# Interface substitutions in a minibinder against a CENP-V/GFA domain protein

The target was a CENP-V/GFA domain-containing protein from Gammaproteobacteria, possibly a single domain of the full protein. Its site combined strands and loops that presented aromatic, polar and positively charged side chains.

Target sequence: MDELHHGSCLCGAVSYSVSTALKAVTHCHCTRCQKAHGAAFATYASAPASALSIVTGAPLLKGYASSEGVMRQFCSHCGSSLFWSDSKGAFSQWVSIAIATLDTPFPVRPQKHGCVASKASWYEIADGHPQTR

Starting binder, a helical minibinder of 79 residues: GKPTARQAIDALVDLYWILETYEEKYGNEEEKREFESISRRTGATMNGSFSSEEKAEKLSALAMEIISILERIIRRLRQ

Computed backbone of the complex, before any changes:
Amino acid sequence: MDELHHGSCLCGAVSYSVSTALKAVTHCHCTRCQKAHGAAFATYASAPASALSIVTGAPLLKGYASSEGVMRQFCSHCGSSLFWSDSKGAFSQWVSIAIATLDTPFPVRPQKHGCVASKASWYEIADGHPQTR
Amino acid sequence: GKPTARQAIDALVDLYWILETYEEKYGNEEEKREFESISRRTGATMNGSFSSEEKAEKLSALAMEIISILERIIRRLRQ
């Protein structure tokens, strides 16, 4: 059994572990991800919520309900966006992790760009990964 | 042998992610409806109160449905 992943916020106060593989690597170009991360897109991978453990700093982890059913969790001290979840749909008991916050190595995996209909006009996707609206 | 619940979840999630992409880009009307049905049943299974054995069985069956749809789409693209 693998302790597969560990990660943390920018200041290090919030740290987490994931006990399963991370699936469905997605570069999300929706406008909410752009605003939440101050970036052209956010890169997430997902695991069952039961596989995610907050190791330190749980009191600093705060949530923002950005749309119906969607919760975005971040470090209230440094602002790092850490987790995304949606209480609706097939995977409502899963959590998506902002994989740029991982401290353990993350291997190159199949990935796709999602929500490209709302892609930032100033950014051009130049890789060959699949794109979905 | 029969897969464990974890093995069944892993396989289903990988196949679901692939089908979601292929269905959007290349799926016909029937395949899009089939994906909607698979999505609902995946959610019912993932979020429902089932034993590990029950989840493994249901998710394995769903994975086989996904493979069947993908094979049809891929076969059509090769023509």

All structures, and all gains, losses and neutral effects described here, were computed estimates rather than measurements.

In the starting model, binder helix 1 lay across target Lys23, Phe91, Trp94 and Lys112 and extended to Thr132 and Arg133. Helix 2 met the target loop from Ala90 to Gln93. Each binder mutant was built from and compared with the reference, meaning the best design up to that point. Substitutions were carried forward only when a mutant became the new reference.

## The polar contacts of helix 1, and a position in helix 3

The first mutant combined Asp10 to His with Glu20 to Met, both in helix 1. Predicted binding was greatly diminished. Asp10 had rested against target Lys23, and Glu20 had formed a salt bridge with target Lys112, whereas the mutant could not be placed reliably. Removing acidic groups beside these lysines probably weakened the electrostatic match, although the effects were not separated.

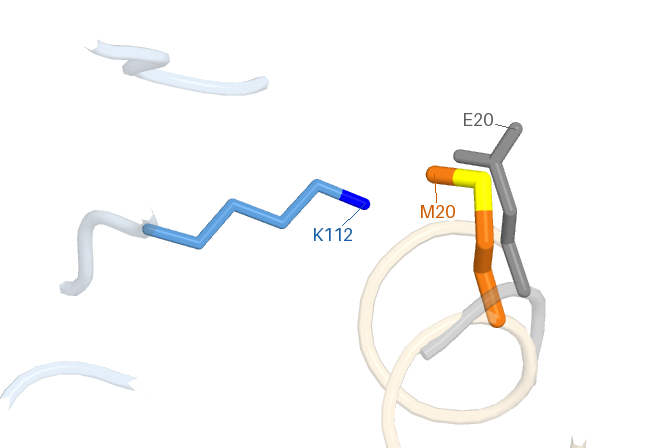
Binder Glu20 to Met near target Lys112, with the mutant laid onto the earlier pose, the old side chain in gray, the new one in orange and the target in blue. These views use one predicted model apiece and draw its polar contacts as dashes; the description keeps to bonds found in a majority of the models.

Asp14 to Asn with Glu20 to Gln was a large predicted regression from the reference. The original acids had formed salt bridges with target Lys23 and Lys112, respectively. With the amides, no dependable binding mode emerged. Since amides retain roughly the same shape, the result suggested that charge mattered at one or both positions in this design.

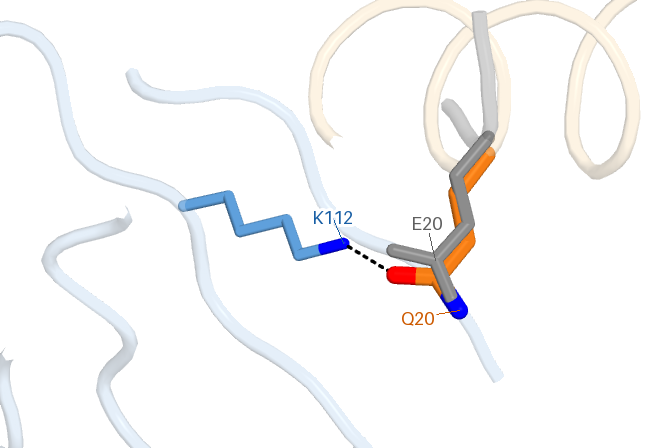
Binder Glu20 to Gln beside target Lys112.

The binder with Ile66 to Val was predicted to be comparable to the reference, which was retained. Neither side chain at this helix 3 position made steady contact with the target. Elsewhere, binder Asp10 gained a salt bridge to target Lys23 and binder Thr21 lost its hydrogen bond to target Lys112, among other shifts that brought no net advantage.

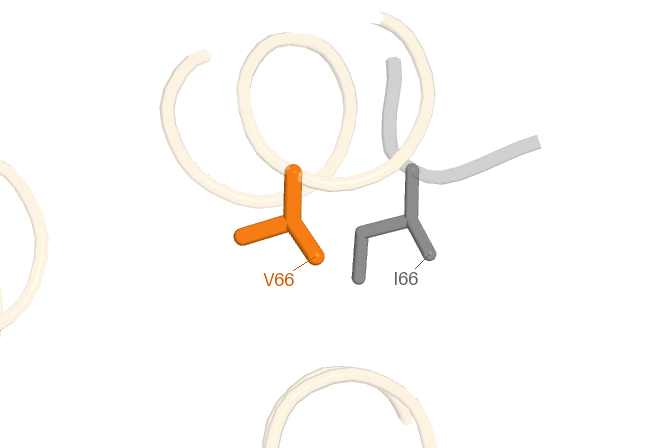
Binder Ile66 to Val, with no target residue near enough to be drawn.

Thr21 to Asn and Glu24 to Gln were examined together. They sharply reduced predicted binding. In helix 1, Thr21 had hydrogen-bonded to target Lys112, Glu24 had bonded to the backbone of target Arg133, and both had touched target Thr132. The mutant's placement was uncertain. Both replacements remained polar, so polarity alone seemed insufficient without suitable geometry or charge.

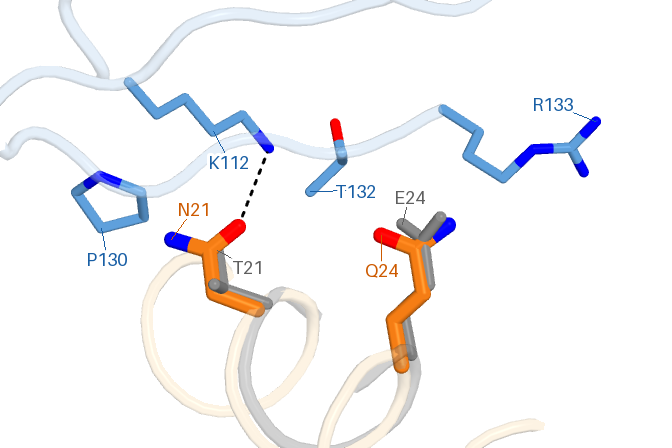
Binder Thr21 to Asn and Glu24 to Gln, with target Lys112, Pro130, Thr132 and Arg133.

## The Ser92 loop and the target lysines

In helix 2, Gly43 to Phe with Asn47 to Met fell far below the reference in predicted binding. Gly43 had only grazed target Ala90, while Asn47 had hydrogen-bonded to target Ser92 and lain against Gln93. No reliable complex was obtained. Crowding by the new ring, loss of the polar amide, or both could have been responsible.

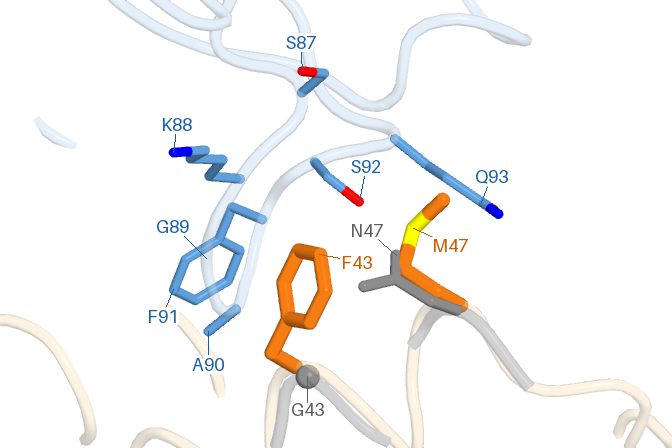
Binder Gly43 to Phe and Asn47 to Met, laid onto the earlier pose beside target residues Ser87 to Gln93.

The binder with Glu20 to His alone was a weaker predicted hit than the reference. Glutamate had paired with target Lys112, but the histidine mutant had no well-defined position on the target. Histidine is mostly neutral and less flexible, and probably made a poorer partner for the lysine.

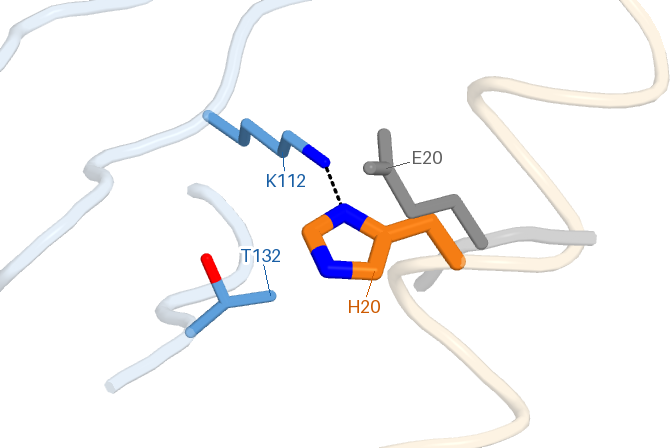
Binder Glu20 to His, with target Lys112 and Thr132.

Next, Asn47 to His was examined. It diminished predicted binding. The hydrogen bond to target Ser92 and the contact with Gln93 gave way to glancing contacts with target Gly89 and Ser92. The ring apparently could not reproduce the amide's geometry, and new helix 1 contacts, including a hydrogen bond from binder Trp17 to target Thr26, did not compensate.

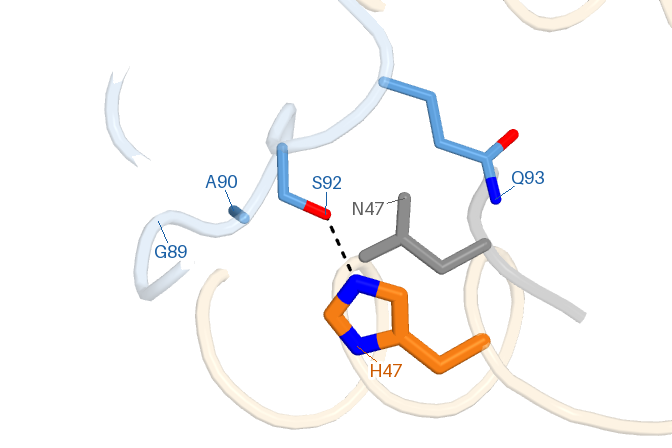
Binder Asn47 to His, with target Gly89, Ala90, Ser92 and Gln93.

Arg6 to Gly with Asp14 to Glu, both in helix 1, was a predicted step back from the reference. Glu14 preserved the salt bridge to target Lys23, and position 6 lost only a marginal contact with target Thr20. The contacts therefore explained little. Glycine may have destabilized the helix, but it was not tested alone.

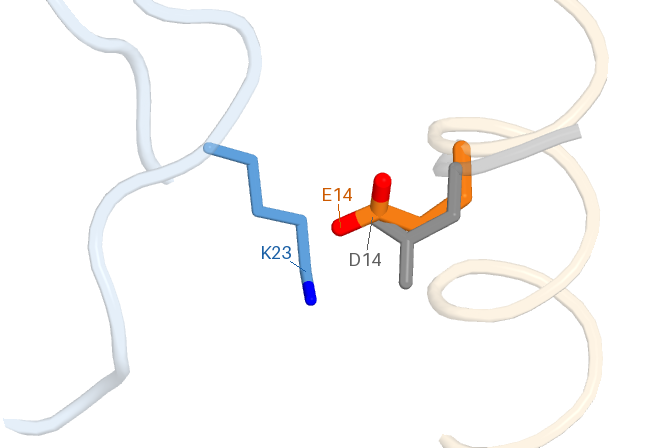
Binder Asp14 to Glu beside target Lys23.

## The aromatic patch at Phe91 and Trp94

The binder with Val13 to Phe was a stronger predicted hit and became the reference. From helix 1, valine had contacted target Lys23 and Trp94. Phenylalanine kept these partners and also reached target Ala24, Ser46 and Phe91, suggesting that a larger side chain filled this partly aromatic surface better. In addition, binder Leu12 settled against target Phe91, and binder Trp17 gained hydrogen bonds to target Thr26 and, through its backbone, Lys112.

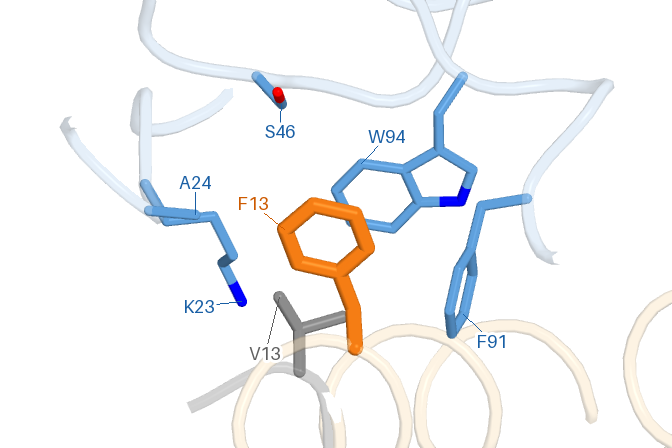
Binder Val13 to Phe among target Lys23, Ala24, Ser46, Phe91 and Trp94.

Thr42 to Met was then examined in helix 2. It lowered predicted binding. Threonine had sat against target Ala90 and Phe91, whereas methionine met target Pro110 in a different binding orientation. The longer side chain may not have fitted where the helix approached the loop.

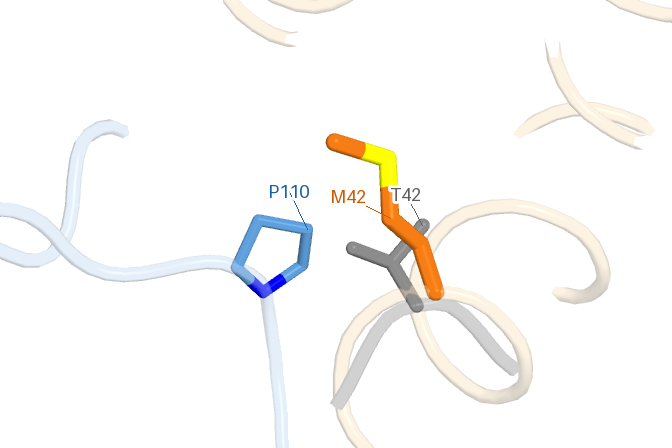
Binder Thr42 to Met near target Pro110, with the old binder laid onto the new pose.

Ile9 to Glu with Ser68 to Asp was a large predicted improvement, and both were carried forward. Ile9, in helix 1, had only brushed target Phe91 and Trp94. Glu9 lay against Trp94 and hydrogen-bonded to it, as a carboxylate can to an indole NH. Binder Arg6 also gained contact with target Pro48 and a hydrogen bond to Ser50. Position 68, in helix 3, had no steady target contact before or after. The contacts thus pointed toward Glu9, but neither substitution was isolated.

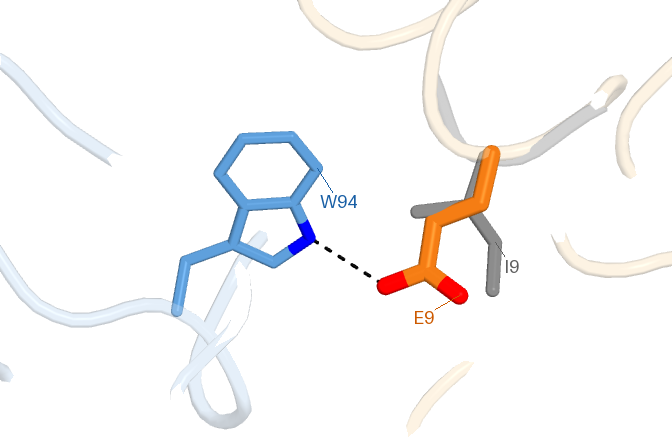
Binder Ile9 to Glu beside target Trp94.

## The surface around Lys112 and Thr132

The binder with Gly27 to Ala was a comparable predicted hit, and the reference stood. This loop position made no lasting target contact in either form. Binder Thr21 and Tyr22 gained contact with target Pro130, while other interactions, including that of Thr21 with target Thr132, were lost. The changes may have offset each other.

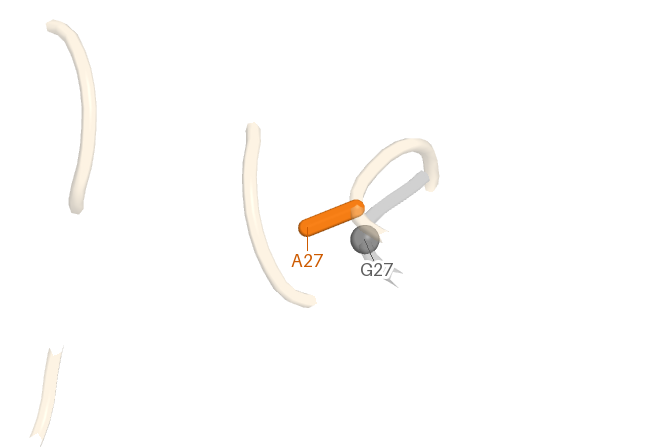
Binder Gly27 to Ala, with no target residue within drawing range.

Trp17 to Phe and Thr21 to Glu were examined as a pair in helix 1. Predicted binding dropped steeply. Trp17 had contacted target Ala24, Pro110, Gln111 and Lys112 and hydrogen-bonded to Thr26, whereas Phe17 touched only target Phe91. Glu21 stayed against target Thr132 but lacked threonine's hydrogen bond to Lys112. Phenylalanine's smaller ring and missing NH offered a plausible cause, though Glu21 may have contributed.

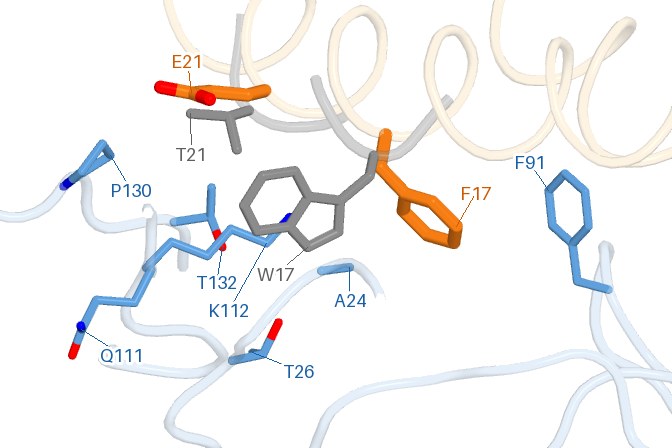
Binder Trp17 to Phe and Thr21 to Glu, with target residues including Thr26, Phe91, Lys112 and Thr132.

Glu24 to Asp with Leu59 to Phe improved on the reference in predicted binding and replaced it. The shorter acid retained contact with target Thr132 and the hydrogen bond to the Arg133 backbone. Neither residue at position 59, in helix 3, engaged the target steadily. The gains lay in helix 2, where binder Gly43 formed a backbone-to-backbone hydrogen bond with target Ala90 and binder Met46 met target Gln93. The helices may have repacked subtly, but neither substitution could be credited alone.

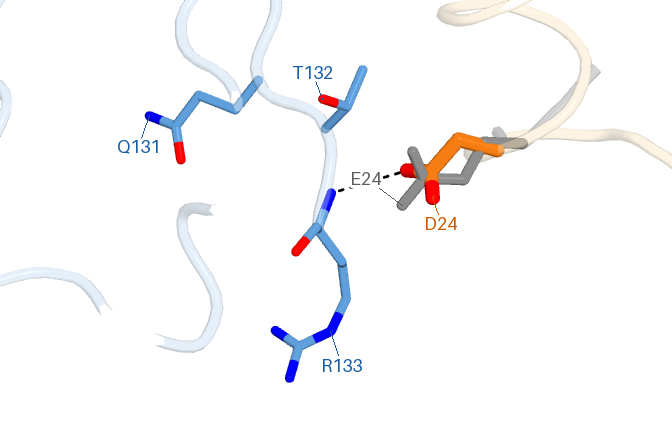
Binder Glu24 to Asp, with target Gln131, Thr132 and Arg133.

## The middle of helix 1 and the helix 2 edge

The binder with Trp17 to Phe and Asn47 to Ser was a far weaker predicted hit than the reference. It sat differently on the target. Phe17 kept contact with target Ala24 and Lys112 but lost Pro110, Gln111 and tryptophan's hydrogen bonds. Ser47 lacked the bond to target Ser92 and only skimmed target Thr20 and Ser50. Smaller side chains may have loosened the hold of either helix.

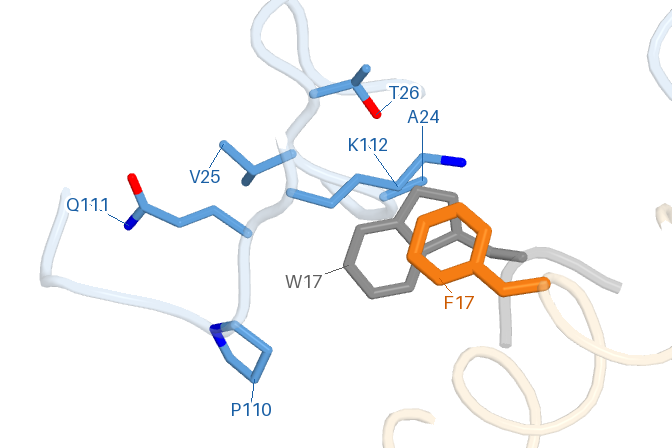
Binder Trp17 to Phe, with target Ala24 to Thr26 and Pro110 to Lys112.

Phe13 to Lys was examined with Glu20 to Gln. Predicted binding was essentially unaffected, and the reference was kept. Lys13 lost target Ala24 and Ser46 but still contacted Lys23, Phe91 and Trp94, presumably through its long aliphatic segment. Gln20 replaced the salt bridge to target Lys112 with a hydrogen bond, and binder Asp10 gained contact with target Lys23. In this background, neither a ring at position 13 nor a charge at position 20 appeared essential.

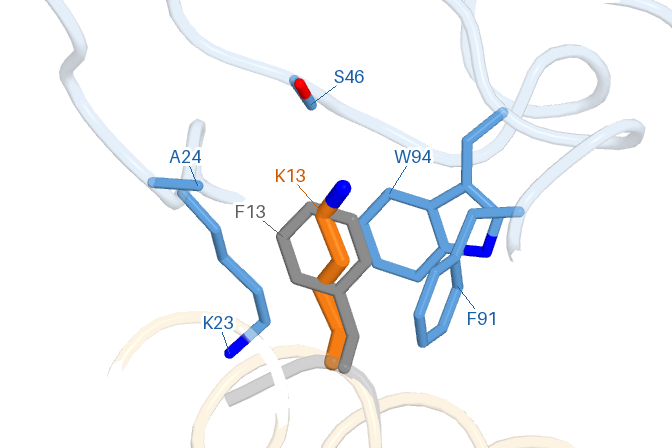
Binder Phe13 to Lys among target Lys23, Ala24, Ser46, Phe91 and Trp94.

Asn47 to Glu was a large predicted regression from the reference. Asparagine's hydrogen bond to target Ser92 disappeared as the binder shifted. Glu47 instead lay against target Pro48, Ser50 and Ala51, bonding to Ser50 and the Ala51 backbone. The longer, charged side chain probably suited the original loop poorly, and its new contacts did not make up the loss.

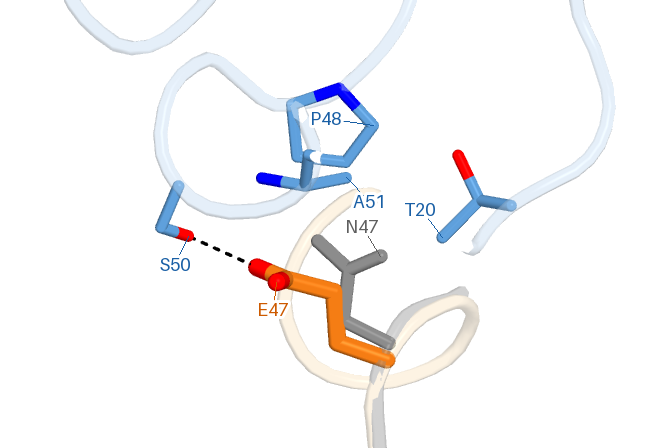
Binder Asn47 to Glu with target Thr20, Pro48, Ser50 and Ala51, the old binder laid onto the new pose.

## The interface as a whole

The best design carried Ile9 to Glu, Val13 to Phe, Glu24 to Asp, Leu59 to Phe and Ser68 to Asp. It was predicted to bind far better than the starting binder, and its interface was modelled with confidence.

Final sequence: GKPTARQAEDALFDLYWILETYEDKYGNEEEKREFESISRRTGATMNGSFSSEEKAEKFSALAMEIIDILERIIRRLRQ

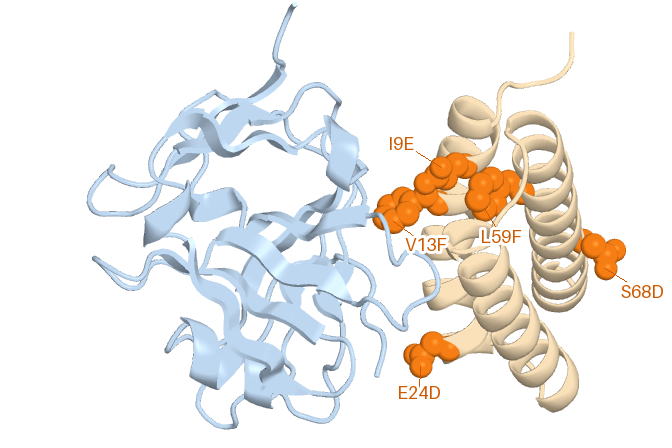
The final complex, with the target in pale blue, the binder in pale orange and side chains that differ from the start as orange spheres.

The predictions favored a helix 1 that combined large side chains with well-placed polar groups. Binder position 13 preferred phenylalanine to valine against target Phe91 and Trp94, although lysine was tolerated in one combination. Tryptophan at 17 covered target Pro110 to Lys112 and bonded to Thr26, and glutamate at 9 bonded to target Trp94. Acids at 14 and 20 matched target Lys23 and Lys112, with glutamine at 20 tolerated only alongside Lys13 in the improved design. Binder Thr21 and Asp24 extended the hydrogen bonding from target Lys112 to the Arg133 backbone.

On helix 2, the predictions favored compact Thr42 and Gly43 beside target Ala90, Met46 against the aromatic patch, and asparagine at 47 for target Ser92. They disfavored histidine or glutamate at 47, methionine at 42 and histidine at 20. Paired substitutions also argued, less directly, against shrinking Trp17, adding bulk at 43, placing glycine at 6, exchanging Thr21 and Glu24 for amides, or neutralizing acids facing both target lysines at once.